Biochemist: The target is a ubiquitin Mut7-C domain-containing protein from Eubacteriales, or possibly one domain of it: MKITIRFYGPLDKYGSQLGLYQQEIKSDFTLAQLVEQLGVPYSSLGLVVVNSVKRDVGYRLEENDEVKFFPIIAGG

The starting binder is this nanobody: QLQLVESGGGLVQAGGSMRLSCAASRNIRIYAMGWHRQAPGKQRELVANLNKYGSIYADSVKGRFTISRDNTKNTVYLQMNSLKVEDTAVYYCAASEDFLDDGYWGQGTQVTVSS

This is the structural model for those sequences.
Amino acid sequence: MKITIRFYGPLDKYGSQLGLYQQEIKSDFTLAQLVEQLGVPYSSLGLVVVNSVKRDVGYRLEENDEVKFFPIIAGG
Amino acid sequence: QLQLVESGGGLVQAGGSMRLSCAASRNIRIYAMGWHRQAPGKQRELVANLNKYGSIYADSVKGRFTISRDNTKNTVYLQMNSLKVEDTAVYYCAASEDFLDDGYWGQGTQVTVSS
């Protein structure tokens, strides 16, 4: 299935030069599995927003989801 | 403690092929292994990643590049076919676990594609 991904701030190195980009993934993936597949450390990950809604890593991805990854913000 | 050393980069003509290797200092079975690249003046970007769920590729390289691993040799490969000038970059090998802040990165190997 295809989803759209964007990484913000220091997480940019895990993404595309295009910023917002399409990524083909296996069907039935959760956010946790996507994070692992993309090689993003959990300790660097602050917030994940899917279609403008905050989701935890147990969220099951759907076709054409727009997934935005935000880094941990110090001070929290 | 995991050390990663890339090799196989160099100069190649557009349309050509090249295979990059990444030698790891110890067993890589538990790591997600990947390749990233950084062109001059650009940010580093994902090229391919391989873990227990399989492989993923950037759209710009899909169908042309293949990531693979040989766990008995602790080595990860990137086979690059149909190379384009826009593939010119420093290519980095990466290894990650779920709870590492930075993961492990190699020193990089330069790939230059000339027309």

Where do they meet?

Structural biologist: The binder's CDR2 and CDR3 loops gather around the target stretch from Gln33 to Ser43. CDR2 also reaches target Gln23 and Phe29, while the framework lies along the target loop around Gly15 and Ser16. Numbering is sequential along each chain and follows no antibody scheme. All structures and binding effects here are inferred by computation, not measured.

Biochemist: The start is our working design until something outperforms it. What does Asp101→Ile do in CDR3?

Structural biologist: The predicted effect is negative. Asp101 hydrogen-bonds to target Ser43, and with isoleucine the binder cannot be placed reliably. A hydrocarbon side chain cannot accept that bond, which may explain the decline.

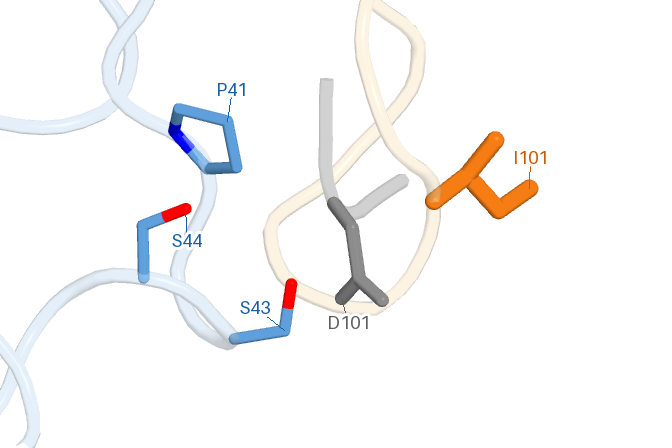
Asp101→Ile overlaid on the earlier pose near target Pro41, Ser43 and Ser44, with the old side chain gray, the new one orange and target residues blue. Here and below, any dashes link polar atoms that lie close in one sampled model; only those that persist from model to model count as bonds in the text.

Biochemist: And Glu97→Asn, in the same loop?

Structural biologist: It is predicted to be beneficial, so Asn97 enters the working design. Neither residue keeps a steady contact with the target, and binder Glu45 loses its packing and hydrogen bond with target Gln17. The contacts do not explain this gain.

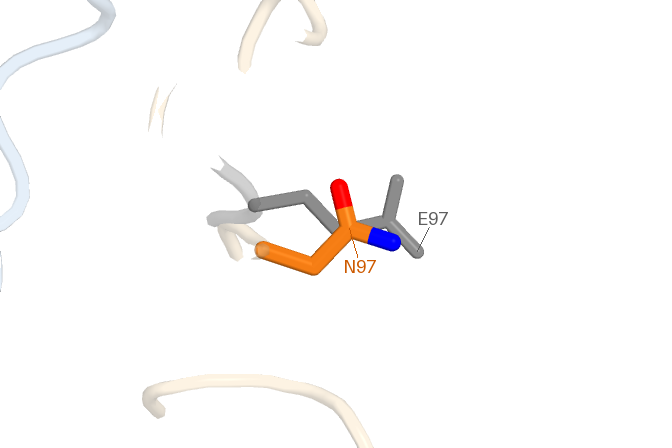
Glu97→Asn, with no target residue near enough to be drawn.

Biochemist: What about Asn49→Lys together with Phe99→Gly?

Structural biologist: That design greatly underperforms in silico, and its binding mode is uncertain. In CDR2, Asn49 hydrogen-bonds to the backbone of target Gln37 and Leu38. In CDR3, Phe99 rests against target Val35, Glu36, Pro41 and Tyr42 and pairs its backbone with that of Tyr42. Lysine adds length and charge, while glycine removes the ring; either could be responsible.

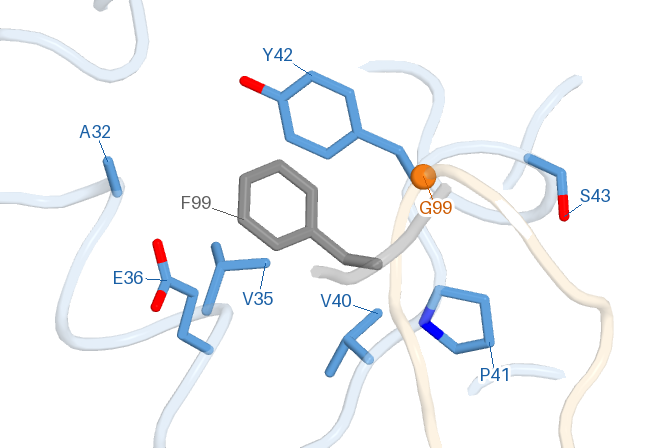
Phe99→Gly overlaid on the earlier pose, with target residues including Val35, Glu36, Pro41 and Tyr42.

Biochemist: How does Asp98→Ala fare?

Structural biologist: The predicted effect is strongly positive, and Ala98 is carried forward. Asp98 holds a negative charge close to target Glu36. Alanine instead nestles against target Val35, Glu36 and Tyr42 and makes a backbone-to-backbone hydrogen bond with Tyr42. Removing the repulsion probably lets this part of CDR3 settle closer. The framework contacts shift too: binder Gln43 and Arg44 gain hydrogen bonds to target Gln17, while binder His36 and Leu46 lose theirs to target Lys13 and Gly15.

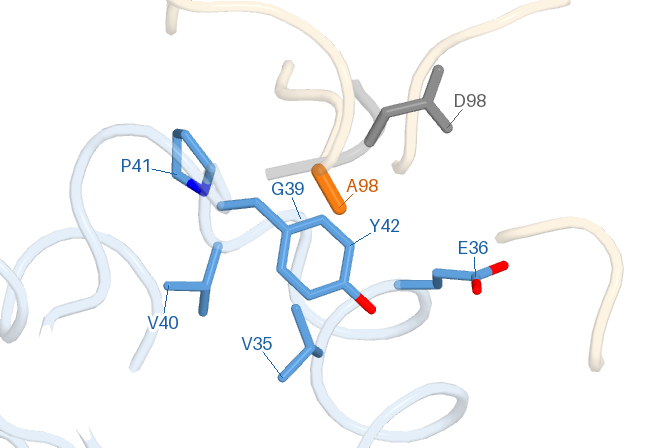
Asp98→Ala with the old binder overlaid on the new pose, near target Val35, Glu36 and Tyr42.

Biochemist: What happens with Gly54→Asp in CDR2?

Structural biologist: It is predicted to be highly deleterious. The backbone of Gly54 hydrogen-bonds to target Gln37, and the aspartate design has no dependable pose. Such a close approach may leave little room for a side chain, or the loop may need a backbone shape that favors glycine.

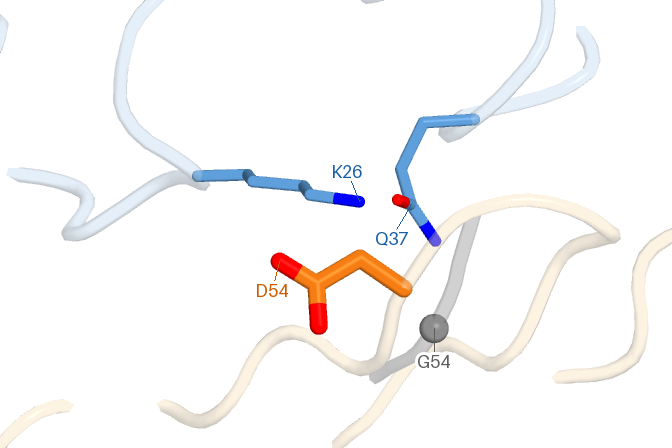
Gly54→Asp overlaid on the earlier pose beside target Lys26 and Gln37.

Biochemist: And Ile56→Val, a little further along?

Structural biologist: It underperforms in silico by a wide margin. Ile56 lies against target Gln23, Ile25 and Gln37. Valine, one carbon smaller, keeps the glutamines but no longer reaches Ile25, which suggests that this hydrophobic contact matters. Binder Gln43 also loses its hydrogen bond to the backbone of target Gln17.

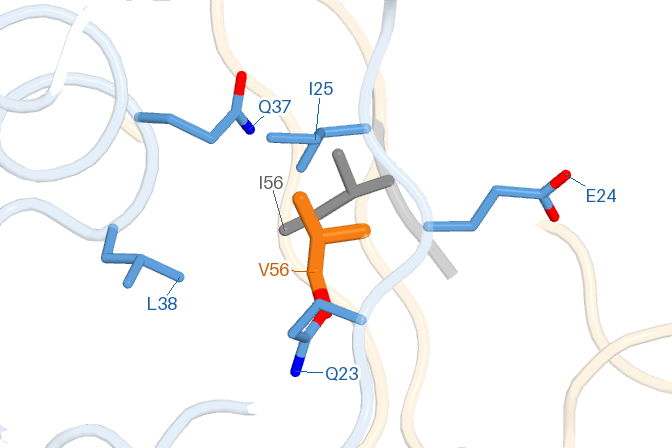
Ile56→Val with target Gln23, Glu24, Ile25, Gln37 and Leu38.

Biochemist: What comes of combining Gly54→Tyr and Asn97→Tyr?

Structural biologist: The predicted effect is strongly negative, and no convincing complex emerges. Asn97 only grazes target Gly39 and Pro41, whereas Gly54 brings its backbone up to target Gln37. Given the aspartate result, I suspect position 54, but this pair cannot separate the two.

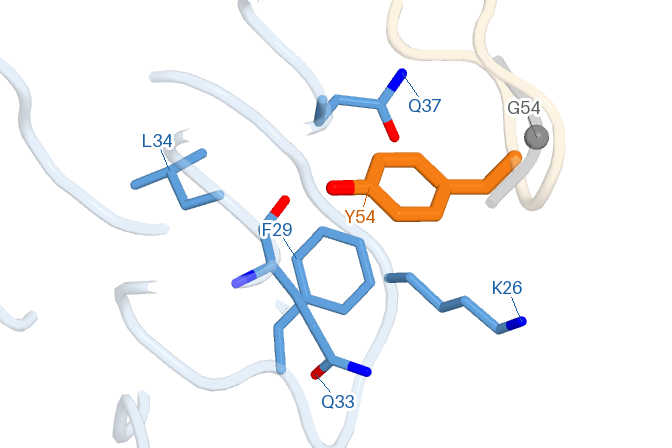
Gly54→Tyr overlaid on the earlier pose near target Lys26, Phe29, Gln33 and Gln37.

Biochemist: What about Ser96→Pro, near the start of CDR3?

Structural biologist: It is predicted to be severely deleterious. Ser96 sits against target Tyr14 and Gly39 and hydrogen-bonds to the Gly39 backbone. With proline, the binder's placement becomes doubtful. Proline restricts the backbone and removes its amide hydrogen, so it may distort the base of the loop.

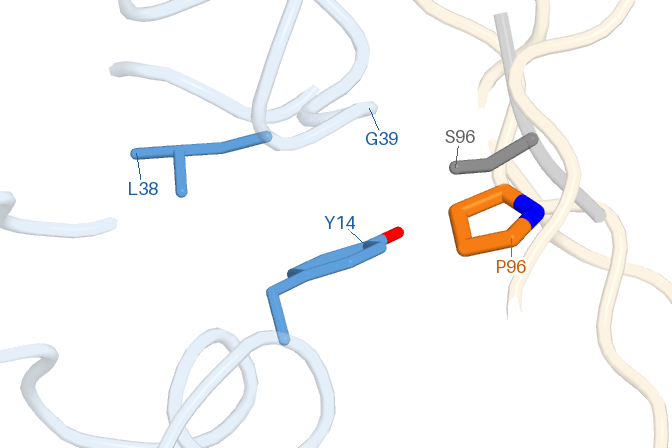
Ser96→Pro with target Tyr14, Leu38 and Gly39.

Biochemist: And Leu50→Ser in CDR2?

Structural biologist: That design underperforms in silico. Both residues merely brush target Gln37, although binder Gln43 loses its hydrogen bond to the backbone of target Gln17. The local contacts offer little explanation; perhaps leucine helps support the loop itself.

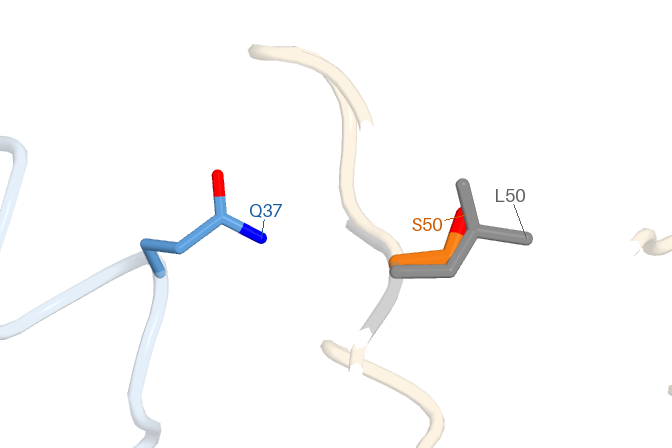
Leu50→Ser beside target Gln37.

Biochemist: How do Asn49→His and Ser96→Tyr do together?

Structural biologist: Their predicted effect is very negative. In the working design, Asn49 hydrogen-bonds to both the backbone and side chain of target Gln37, and Ser96 fits against target Tyr14 and Gly39. The new design cannot be positioned with confidence. Rings may crowd places that suit small residues, though neither substitution can be blamed individually.

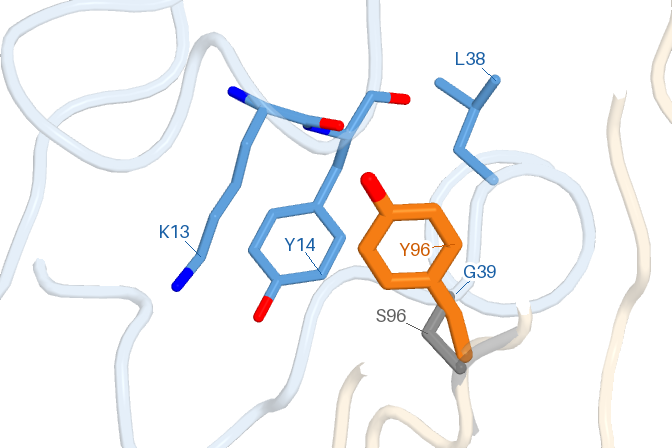
Ser96→Tyr overlaid on the earlier pose near target Lys13, Tyr14, Leu38 and Gly39.

Biochemist: What about Ala32→Thr in CDR1 with Ser96→Thr?

Structural biologist: The pair outperforms the working design in silico, and both threonines are kept. Ala32 only skims target Glu36, Gln37 and Gly39, whereas Thr32 hydrogen-bonds to the Glu36 backbone. Thr96 stays against target Gly39 but gives up serine's hydrogen bond and its contact with target Tyr14. Framework contacts also rearrange around target Gln17 and Leu18. The new CDR1 bond is a plausible source of the gain, but neither substitution is seen alone.

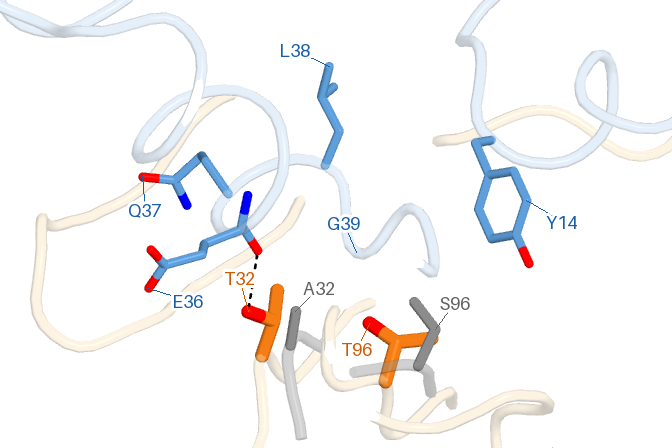
Ser96→Thr and Ala32→Thr with target Tyr14, Glu36, Gln37, Leu38 and Gly39.

Biochemist: What does Tyr53→Asn do in CDR2?

Structural biologist: It is predicted to be strongly deleterious. Tyr53 spreads across target Phe29, Gln33 and Glu36 and hydrogen-bonds to Glu36. Asparagine retains only the Phe29 contact, while gaining a hydrogen bond from its backbone to target Lys26. That apparently cannot replace the broad ring and its hydroxyl. Binder Gln43 also loses contact with target Leu18.

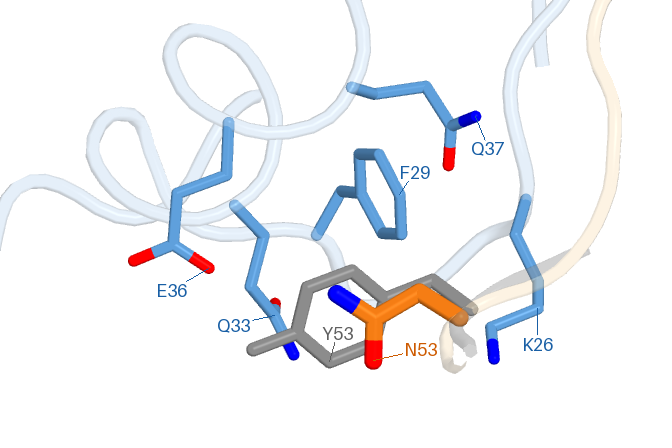
Tyr53→Asn with target Lys26, Phe29, Gln33, Glu36 and Gln37.

Biochemist: And Gly54→Arg?

Structural biologist: It underperforms badly in silico. Where glycine offers its backbone to target Gln37, arginine yields no trustworthy arrangement. Since both acidic and basic replacements fare poorly, space or backbone geometry is a likelier cause than charge.

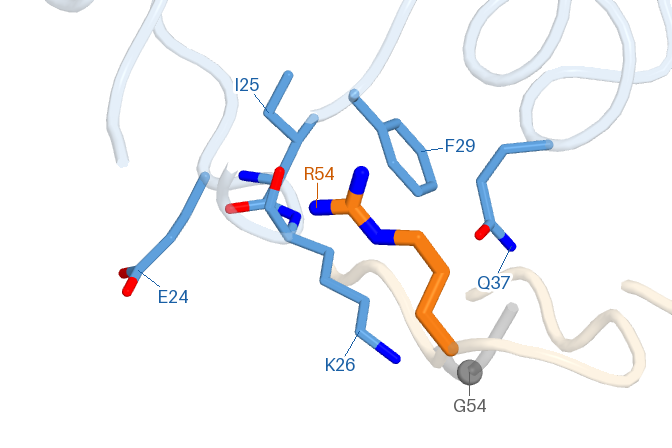
Gly54→Arg overlaid on the earlier pose near target Glu24, Lys26, Phe29 and Gln37.

Biochemist: How about Asn51→Gly, also in CDR2?

Structural biologist: It is predicted to be about neutral, so the working design keeps Asn51. Asparagine leans on target Gln37 and hydrogen-bonds to it, while glycine hardly reaches it. However, binder Lys52 gains a salt bridge to target Glu36, and binder Arg44 gains contact with target Gln17. These may offset the loss.

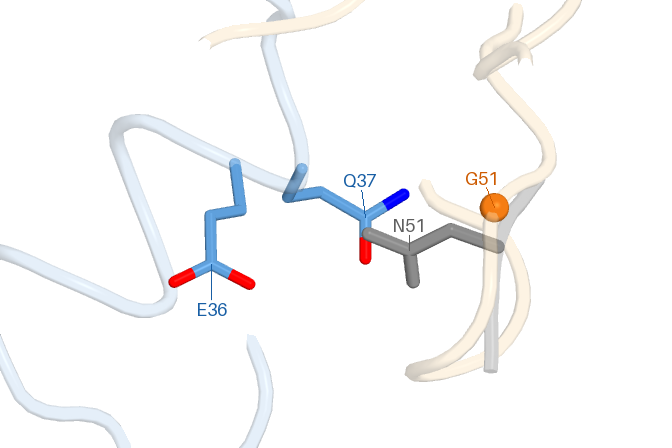
Asn51→Gly beside target Glu36 and Gln37.

Biochemist: Back in CDR3, what about Phe99→Lys?

Structural biologist: The predicted effect is large and negative. Both side chains contact target Tyr42, and the only loss is between binder Gln43 and target Leu18, so the contacts explain little. A flexible, charged chain may be a poorer partner for the tyrosine than an aromatic ring.

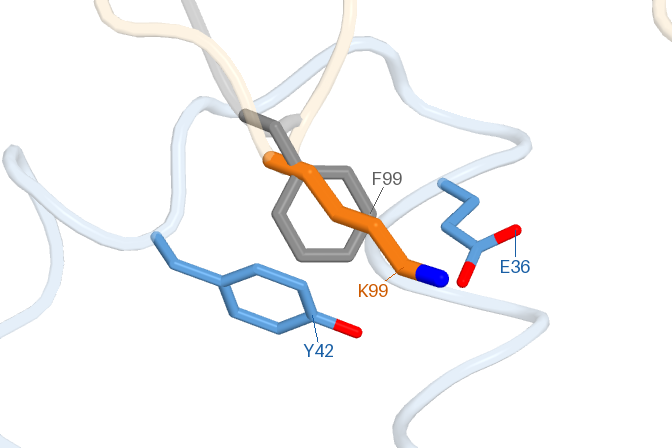
Phe99→Lys beside target Glu36 and Tyr42.

Biochemist: What follows from Asn49→Gln?

Structural biologist: It is predicted to be highly deleterious. Asn49 hydrogen-bonds to the backbone of target Gln37. Glutamine carries the same amide one carbon further out and instead contacts target Leu38, bonding to its backbone. This suggests that the exact reach of the amide matters.

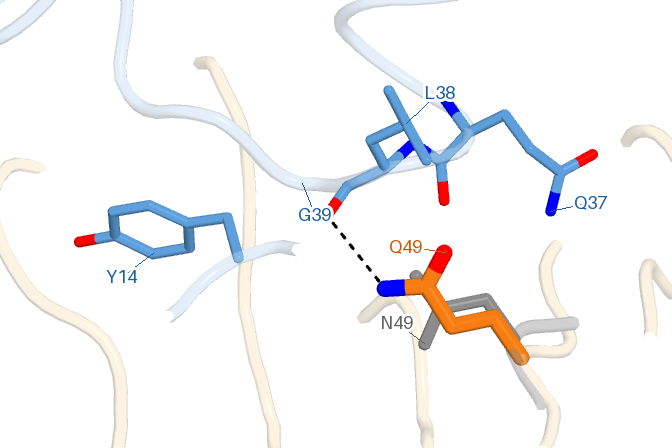
Asn49→Gln with target Tyr14, Gln37, Leu38 and Gly39.

Biochemist: And Thr32→Tyr with Asp101→Ala?

Structural biologist: That design heavily underperforms in silico, and its pose is unresolved. Thr32 hydrogen-bonds to the backbone of target Glu36, and Asp101 to target Ser43. Tyrosine may be too bulky for the first role and alanine lacks a polar group for the second, but their shares of the loss are unknown.

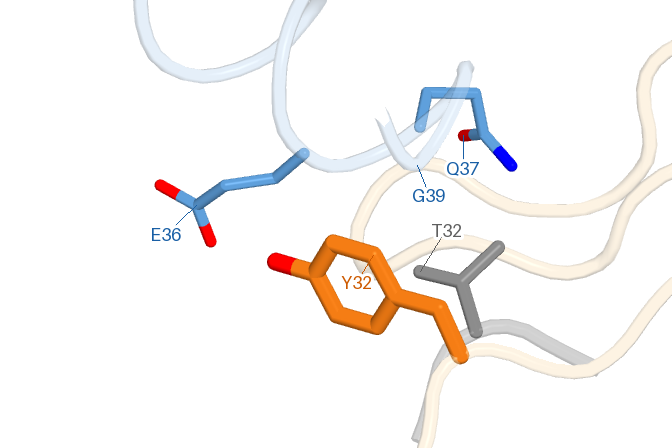
Thr32→Tyr overlaid on the earlier pose near target Glu36, Gln37 and Gly39.

Biochemist: What about Tyr53→Leu with Phe99→Met?

Structural biologist: The predicted effect is negative. Leu53 still covers target Phe29 and Gln33, and its backbone bonds to target Lys26, but the interactions with target Glu36 disappear. Met99 keeps the contact with target Tyr42. The decline is smaller than with Asn53 or Lys99 alone, so hydrophobic replacements may preserve part of what the rings provide.

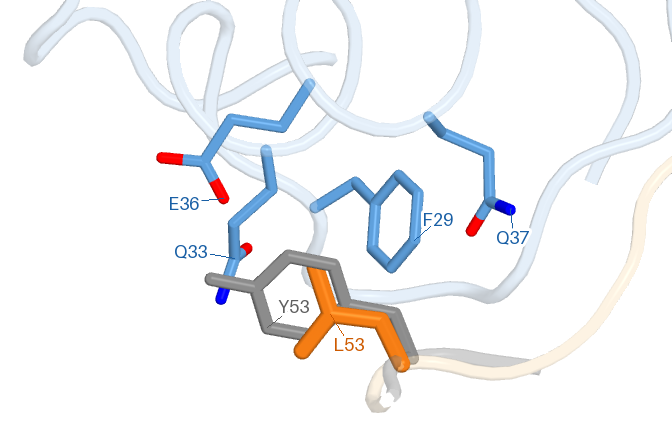
Tyr53→Leu with target Phe29, Gln33, Glu36 and Gln37.

Biochemist: And Tyr53→His with Ile56→Ser?

Structural biologist: Together they are predicted to be severely deleterious, leaving no reliable model of the complex. Histidine is shorter than the tyrosine that spans target Phe29, Gln33 and Glu36, and serine lacks the hydrophobic bulk that meets target Ile25. Both positions are sensitive on their own, so either could contribute.

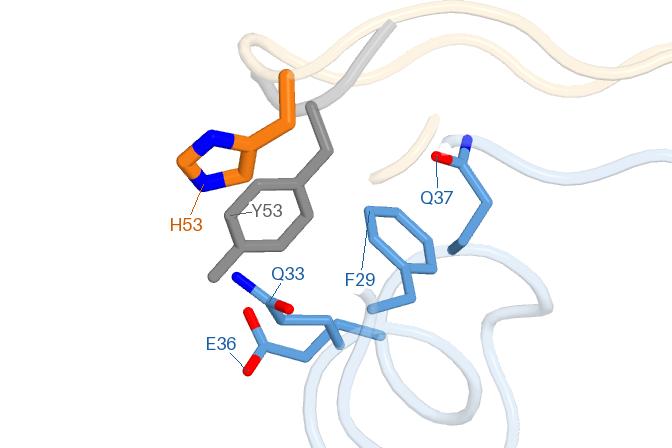
Tyr53→His overlaid on the earlier pose near target Phe29, Gln33, Glu36 and Gln37.

Biochemist: Which design is best overall?

Structural biologist: The one carrying Ala32→Thr, Ser96→Thr, Glu97→Asn and Asp98→Ala. It far outperforms the start in silico, and its interface is confidently predicted. Its sequence is: QLQLVESGGGLVQAGGSMRLSCAASRNIRIYTMGWHRQAPGKQRELVANLNKYGSIYADSVKGRFTISRDNTKNTVYLQMNSLKVEDTAVYYCAATNAFLDDGYWGQGTQVTVSS

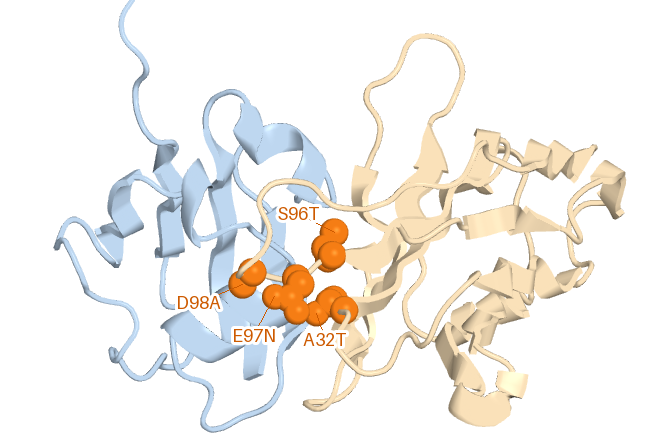
The whole final complex, with the target pale blue, the binder pale orange and side chains that differ from the start as orange spheres.

Biochemist: So what does this target want from a binder?

Structural biologist: The predictions favor a close fit of CDR2 around target Gln37, with the short amide of Asn49, no side chain at Gly54, and Ile56 long enough to reach target Ile25. They favor aromatic rings at binder Tyr53, across target Phe29, Gln33 and Glu36, and at binder Phe99, against target Tyr42. Binder position 51 is more forgiving, at least of glycine, while leucine is preferred to serine at 50.

Elsewhere on the binder, they favor small, uncharged Ala98 beside target Glu36, Asp101 as a hydrogen-bond partner for target Ser43, and threonines at 32 and 96 taken together. Asparagine is preferred to glutamate at 97, for reasons that remain unclear. They argue against negative charge at 98, proline at 96, lysine at 99, a longer side chain at 49 and smaller ones at 53 or 56. Bulky rings at 32 and 96 also look unfavorable, though that rests on paired substitutions.